The target is procollagen-proline 4-dioxygenase from Streptophyta.

Target sequence: MVKSTVVDSTTGKSKDSRVRTSSGMFLQRGRDKVIRVIEKRITDYTFIPVDHGEGLQVLHYEVGQKYEPHFDYFLDEFNTKNGGQRMATLLMHLSDVEEGGETIFPDANVNDSSLPWYNELSECAKRGLSVKPKMGDALLFWSMKPDATLDPLSLHGGCPVIRGNKWSSTKWMHIHEYKA

Starting minibinder sequence: LLVIVFRRALFSDDDDDVEREVYYNGKWYLFTGDGNYQLIPDSDSDSDYSFPVSDDEVDEIYREYASFV

The two are predicted to dock like this:
């Protein structure tokens, strides 16, 4: 695993950053039977063709590691040349996390206190819409609205891992065919 | 913003049996089985209500987003 990079949403260039302190790697689309089965199932859940997806990214977060809030969509012309805009993200949780590691949407409106899982959330995750990482769950969210405009409420991040390890895999999916 | 959690999807052999929890427009819709969802109320007004919503209402939300593919 190598240190993760982030893409600058205004320039489209990758850089190492304190924004995401996890370790990551990419798995080539269609690389083997297991990956092809996963990619086909993602299409079944999302109705987004396999050919619109980037390669799966696998991420690992140790205690203290986090991912600062960011957008998955692009504002530059370079990253949208291949496949157009990112329209949706599927995040697969590959581990339980003892404490922390939630996905947080800090600008999304939510009434946290009525949720059945509220008392299990870390303090970071109580500051907006959040999803607790549970092994085997998949999280789908959309960076675009139905009117084809970008959704600023899709700003999201990974809360710090307080106890345990977070393993996840991400599939980014575009509005058009993505040449991988 | 639409956010969907597919419960235990990676362990399931049948995608149609996967339970969903759906966030849309500030509200969570929790899967109650048999294709129905319960809306978790916005409790900034201290409401304790949870009203069942039909599968059709949740599917309409989902179809809007899926229509961009």
């Amino acid at each position: 695993m190598v240190k993760s990079t982030v893409v600058d949403s205004t320039t489209g260039k990758s850089k190492d950053s304190r924004v995401r302190t996890s370790s990551g790697m990419f798995l080539q689309r269609g690389r083997d039977k297991v990956i092809r089965v996963i990619e086909k199932r993602i299409t079944d859940y999302t109705f987004i063709p396999v050919d619109h997806g980037e390669g799966l990214q696998v991420l690992h977060y140790e205690v203290g590691q986090k991912y600062e809030p960011h957008f998955d969509y692009f504002l530059d012309e370079f990253n949208t040349k291949n496949g157009g805009q990112r329209m949706a993200t599927l995040l697969m949780h590959l581990s339980d996390v003892e404490e922390g590691g939630e996905t947080i949407f800090p600008d999304a409106n939510v009434n946290d206190s009525s949720l059945p899982w509220y008392n299990e959330l870390s303090e970071c995750a109580k500051r907006g819409l959040s999803v607790k990482p549970k092994m085997g769950d998949a999280l789908l969210f959309w960076s675009m609205k139905p009117d084809a405009t970008l959704d600023p409420l899709s700003l999201h991040g990974g809360c710090p891992v307080i106890r345990g390890n977070k393993w996840s895999s991400t599939k980014w999916m575009h509005i058009h065919e993505y040449k991988a | 913003l639409l956010v969907i959690v597919f419960r235990r999807a990676l362990f399931s052999d049948d995608d149609d049996d996967v339970e969903r929890e759906v966030y849309y427009n500030g509200k969570w819709y929790l899967f109650t089985g048999d294709g129905n969802y319960q809306l978790i109320p916005d409790s900034d007004s201290d409401s304790d209500y949870s009203f069942p919503v039909s599968d059709d209402e949740v599917d309409e939300i989902y179809r809007e987003y899926a229509s961009f593919v």

All structures and effects on binding described here are computed predictions, not laboratory measurements.

What does p.Arg8Lys do to the binder? The mutant scores about level with the baseline, meaning the best design so far, and is set aside. This loop residue hydrogen-bonds to target Asp137 through its backbone, which lysine does just as arginine did.

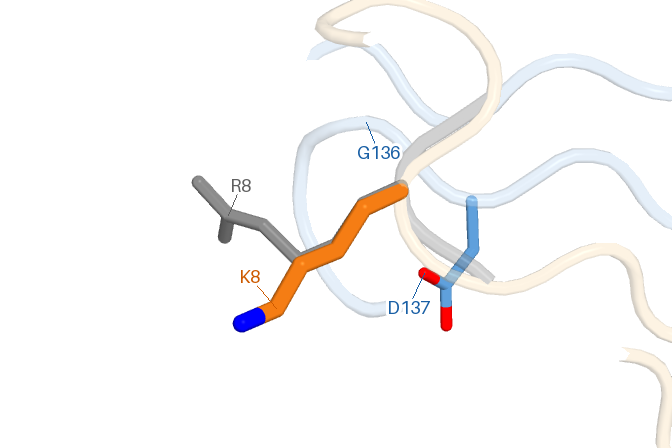
The p.Arg8Lys site beside target Gly136 and Asp137, with the old side chain gray, the new one orange and target residues blue. Throughout, dashed lines are the polar contacts of just the one model drawn; the text counts only contacts that most of the models share.

How does p.Leu10Phe fare in the same loop? The calculation has no real preference, so leucine stays. Both residues touch target Met92 and make a backbone hydrogen bond with Gly136. The ring also reaches target Ile42, Tyr45, Leu90 and Ala138, but binder Asp15 loses its salt bridge to target Arg41, perhaps offsetting the extra packing.

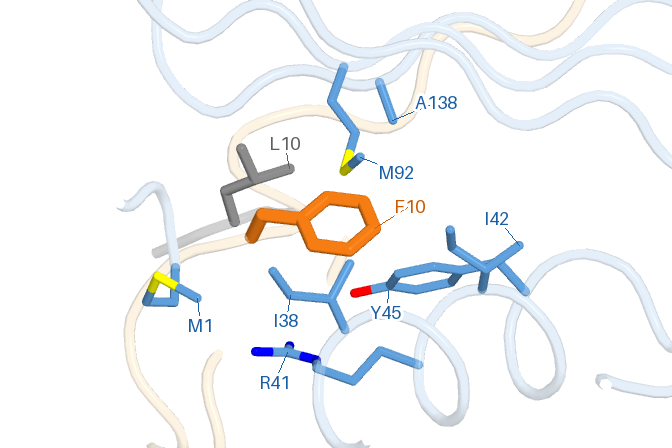
The p.Leu10Phe site with target Ile42, Tyr45, Met92 and Ala138.

What happens when p.Leu2Glu accompanies p.Arg7Tyr? The mutant ties with the baseline and is not kept. Binder Glu2 still lies against target Trp142, without the earlier backbone hydrogen bond. Binder Tyr7 only grazes target Asp137, where arginine formed a salt bridge, suggesting that this charge pair is dispensable.

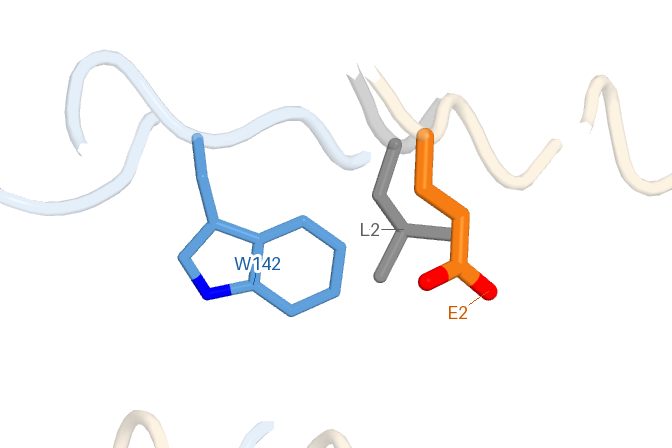
The p.Leu2Glu site beside target Trp142.

What comes of p.Val3Gln with p.Pro41Val? The mutant scores far below the baseline and is discarded, with no reliable bound arrangement predicted. Val3, in the binder's first strand, packed against target Phe105, Leu139 and Phe141, while binder Pro41 made a backbone hydrogen bond to target Ser114. A polar amide may suit that oily patch poorly, or losing proline may loosen its loop; the pair cannot tell us which.

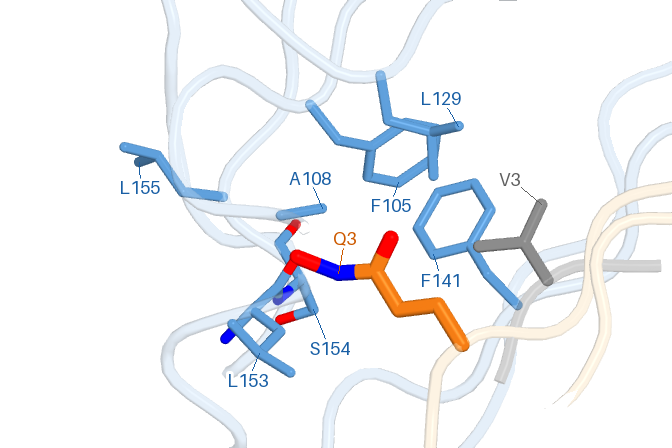
The p.Val3Gln site with target Phe105, Leu129 and Phe141.

And p.Arg7Val with p.Phe11Trp? This mutant is strongly disfavored by the calculation, which finds no trustworthy placement for it, so the baseline stands. The binder's Arg7 paired with target Asp137, and its Phe11 rested on target Met135 and Gly136. Since the Tyr7 mutant managed without the salt bridge, valine's branching or tryptophan's bulk seems a likelier cause, though neither is tested alone.

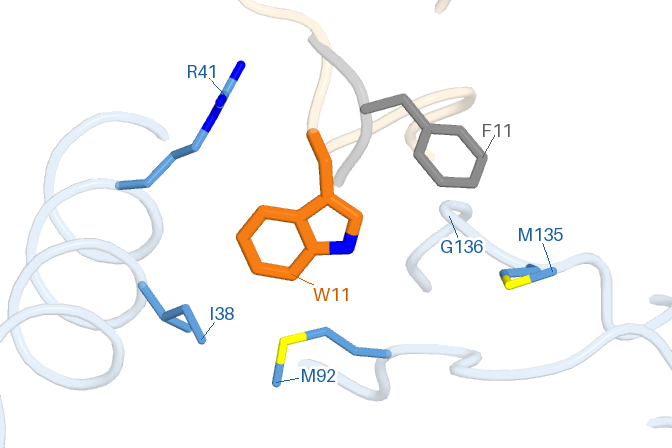
The p.Phe11Trp site near target Met135 and Gly136.

Do p.Leu2Phe and p.Val69Ile make a difference? Hardly any, by the calculation, and neither is retained. Binder Phe2 packs against target Trp142 but lacks the backbone hydrogen bond. At the binder's far end, Ile69 meets the same target residues as valine, Ile48, Pro49 and Met87, so its added carbon finds no new partner.

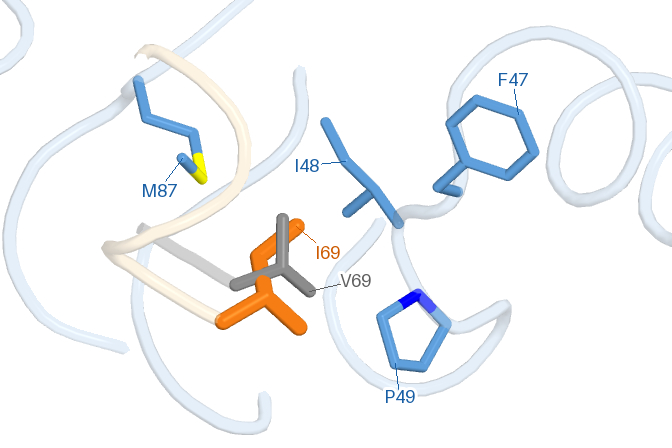
The p.Val69Ile site with target Ile48, Pro49 and Met87.

How about p.Phe68Leu together with p.Val69Leu? The mutant scores above the baseline and replaces it. At the end of the binder's helix, Leu68 keeps target Met87, Lys145, Pro146 and Ala148, trading Asp147 for Met144. Binder Leu69 keeps target Ile48 and Met87 but leaves Pro49. Flexible leucines may fit this largely nonpolar surface more comfortably, although the gain belongs to the pair.

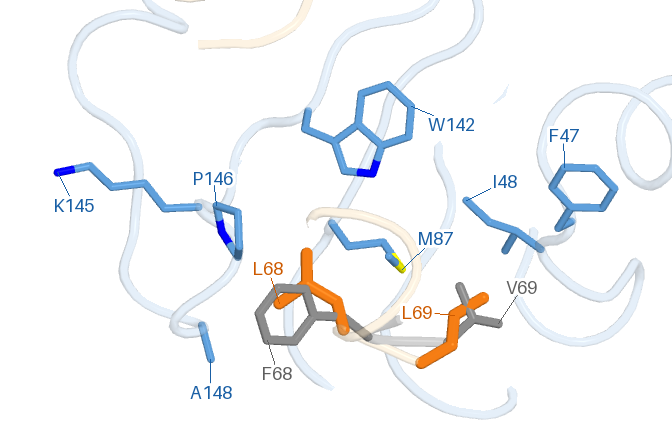
The p.Phe68Leu and p.Val69Leu sites with target Ile48, Met87, Lys145 and Pro146.

Where do p.Phe11Leu and p.Leu69Ile leave the design? It scores much as before, and the baseline is unchanged. Binder Leu11 touches target Gly136 but no longer Met135, and binder Ile69 preserves the packing on target Ile48 and Met87. Both sites appear to allow some variety in hydrophobic shape.

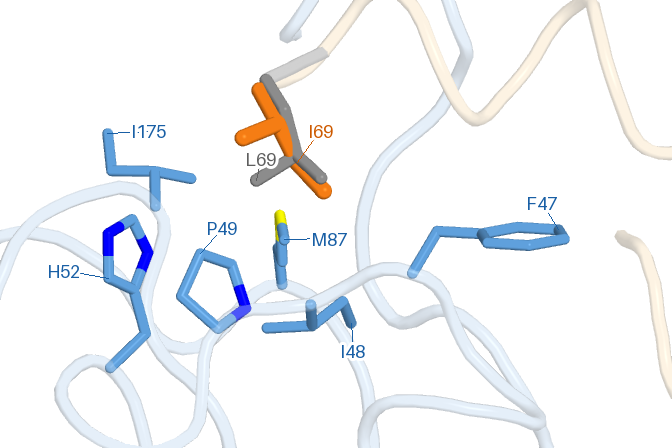
The p.Leu69Ile site with target Ile48 and Met87.

What is the effect of p.Leu10Ile plus p.Pro41Ser? The result is a draw, and both changes are dropped. Binder Ile10 reproduces leucine's contacts with target Met92 and Gly136, including the backbone hydrogen bond. Binder position 41 merely brushes the target, at Asn111 before and Ser114 after, so proline itself seems unnecessary.

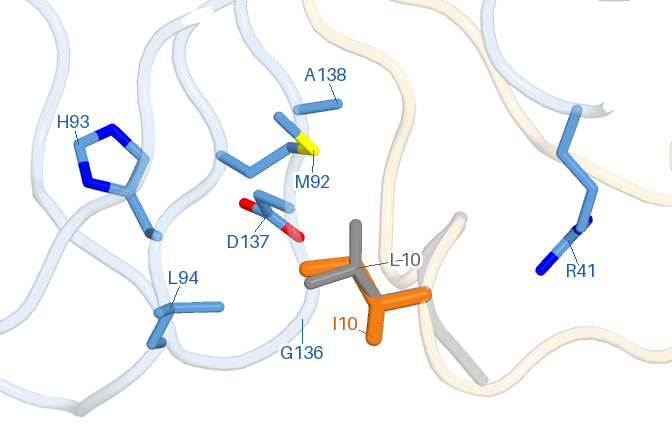
The p.Leu10Ile site with target Met92 and Gly136.

Does p.Val3Ile shift the outcome? The calculation rates it on a par with the baseline, which keeps valine. Isoleucine stays against target Phe105 and exchanges Leu139 and Phe141 for Leu129. Unlike the earlier glutamine, it preserves the nonpolar, branched character that plausibly suits this strand.

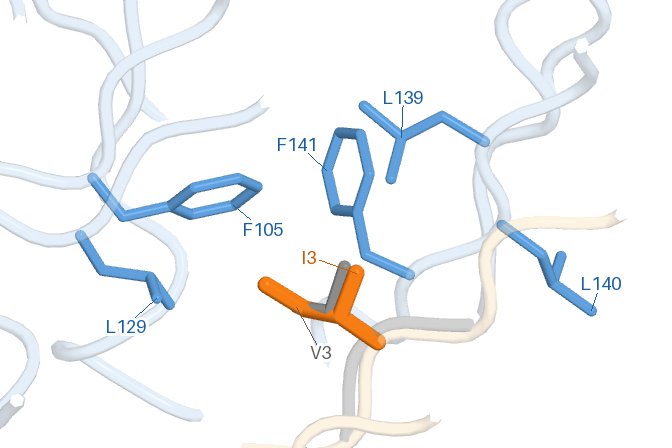
The p.Val3Ile site with target Phe105, Leu129, Leu139 and Phe141.

What follows from p.Leu30Arg and p.Tyr65Leu? The mutant scores alongside the baseline and is not adopted. In the binder's third strand, Arg30 abandons leucine's contact with target Trp117. In its helix, Leu65 holds target Trp142 but loses Lys145 and Pro146. Binder Leu68 and Leu69 pick up target Trp142 and Phe47, respectively, which may compensate.

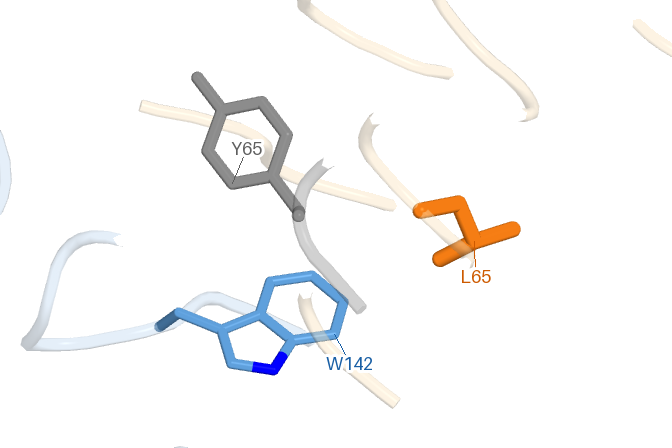
The p.Tyr65Leu site beside target Trp142, with the old binder laid onto the new pose.

How does the calculation treat p.Ser43Gln with p.Tyr62Thr? It neither favors nor disfavors them, so the baseline holds. Binder Gln43 loses serine's contact with target Asn111. Binder Thr62 still touches target Phe47 but gives up tyrosine's packing on Trp142 and hydrogen bond to the Thr46 backbone. New contacts, from binder Arg63 to target Phe47 and binder Leu69 to target Ile175, might fill in.

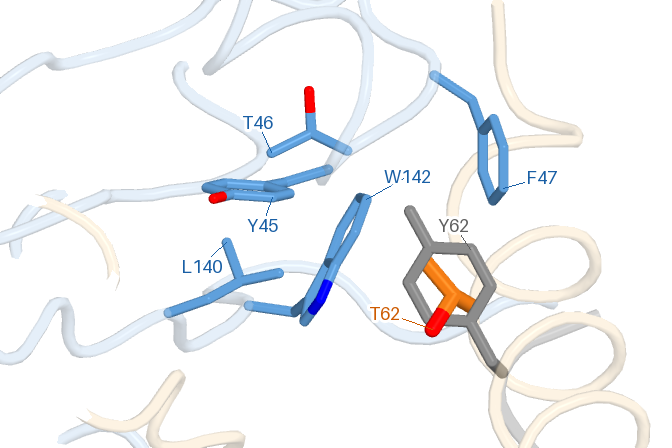
The p.Tyr62Thr site with target Thr46, Phe47 and Trp142.

What does p.Leu1Met bring? It is favored by the calculation and joins the baseline. Methionine packs against target Phe105, Leu153 and Ser154, as leucine did, while a backbone hydrogen bond to Asp151 disappears. An unbranched side chain may settle more easily here, but contacts elsewhere are both gained and lost, and they do not clearly explain the improvement.

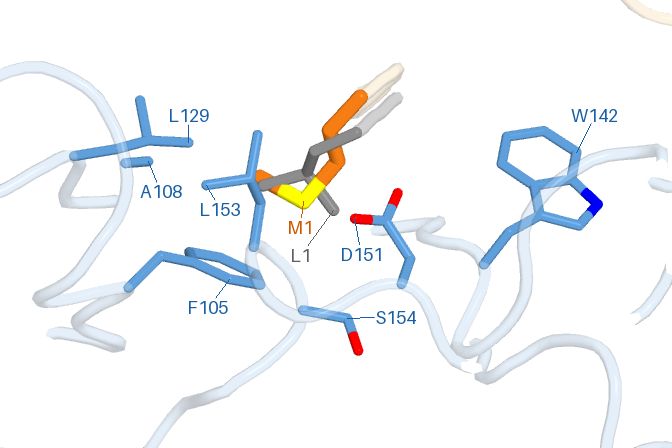
The p.Leu1Met site with target Phe105, Asp151, Leu153 and Ser154.

What about p.Trp28Tyr combined with p.Leu68Val? The mutant scores below the baseline and is left behind. Trp28, in the binder's third strand, covered target Leu115, Trp117, Leu129 and Val131; tyrosine reaches only Val110 and Leu115. Binder Val68 loses target Met87 and Met144 while gaining Ile175. Both side chains shrink, so thinner hydrophobic packing at either site could be responsible.

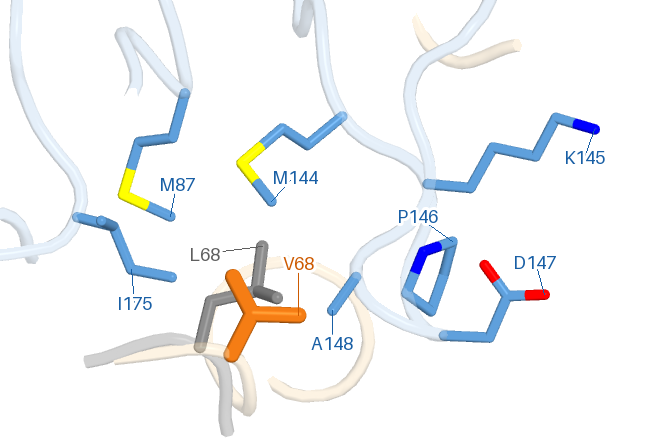
The p.Leu68Val site with target Met87, Met144, Pro146 and Ile175.

How does p.Arg8Lys perform alongside p.Ser12Lys? The two score about even with the baseline and are not carried forward. The binder's backbone hydrogen bonds to target Asp137 and Arg41 persist, and its Lys8 adds one to the target's Met135 backbone. Binder Asp14 takes over from Asp15 in pairing with target Arg41, but also inherits the unfavorable closeness to target Asp44.

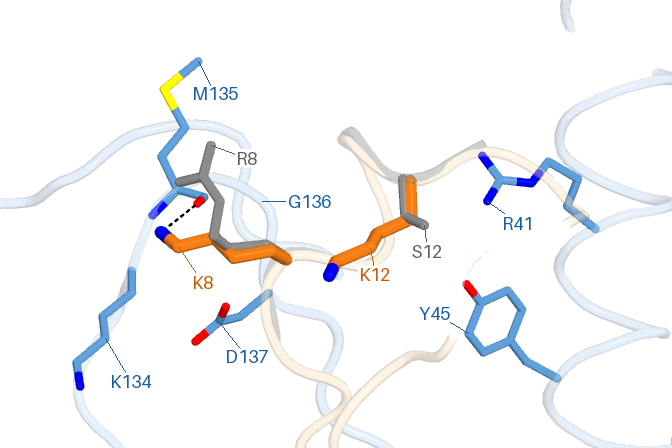
The p.Arg8Lys and p.Ser12Lys sites with target Arg41, Met135 and Asp137.

What does the calculation make of p.Ile40Tyr? It sees little difference, and isoleucine remains. This binder loop residue moves from target Pro116 and Trp117 to Ser114, Leu115 and Pro116, while binder Leu30 takes up Pro116 and Trp117. Packing seems to be redistributed without a net benefit.

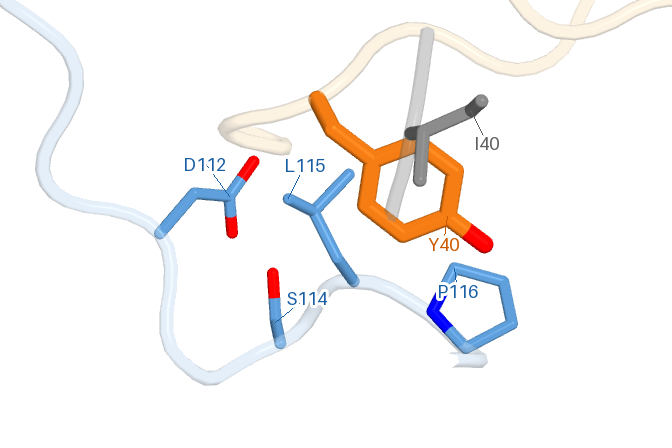
The p.Ile40Tyr site with target Ser114, Leu115 and Pro116, with the old binder laid onto the new pose.

What results from p.Arg8Lys with p.Asp15Val? The mutant scores above the baseline, and both changes are kept. Binder Lys8 retains the backbone hydrogen bond to target Asp137. Binder Asp15 had a salt bridge to target Arg41 and a hydrogen bond to Tyr45, but sat near the negative Asp44. Valine simply packs on Tyr45, and removing the repulsion may outweigh the lost bonds. Lys8 alone was neutral on an earlier baseline, which points toward Val15 without proving it.

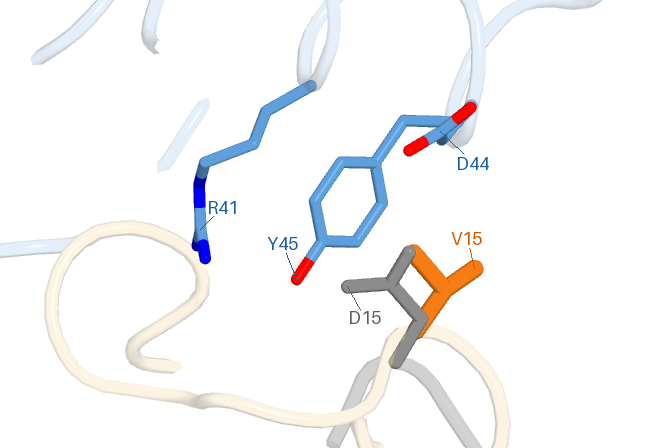
The p.Asp15Val site with target Arg41, Asp44 and Tyr45.

The best design overall carries p.Leu1Met, p.Arg8Lys, p.Asp15Val, p.Phe68Leu and p.Val69Leu. It scores far above the starting binder, with a confidently predicted interface.

Final sequence: MLVIVFRKALFSDDVDDVEREVYYNGKWYLFTGDGNYQLIPDSDSDSDYSFPVSDDEVDEIYREYASLL

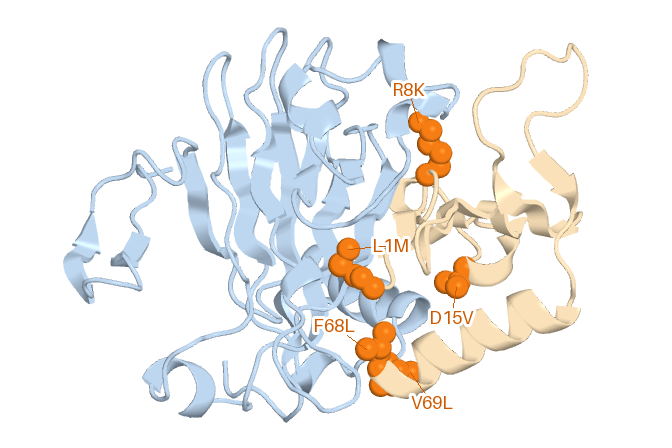
The final complex, with the target pale blue, the binder pale orange and side chains that differ from the start as orange spheres.

What, then, does this target want from a binder? The predictions favor a backbone anchor surrounded by hydrophobic packing. Binder Ile4 and Phe6 pair with the target's backbone at Leu140 and Ala138, and binder Ala9 and Leu10 continue onto Gly136.

Around that anchor, the favored binder has methionine at position 1 against target Phe105 and Leu153, a hydrophobic residue at 10 against target Met92, and valine at 15 against target Tyr45. Its Trp28 spans target Leu115, Trp117, Leu129 and Val131. Its Tyr65, Leu68 and Leu69 cover target Phe47, Trp142 and Pro146. Neither the salt bridge to target Asp137 nor the one to Arg41 appears essential.

The predictions suggest avoiding an acidic side chain beside target Asp44. They also argue against shrinking binder positions 28 and 68 together, combining Gln3 with Val41, or combining Val7 with Trp11, though the responsible change in each pair remains unknown.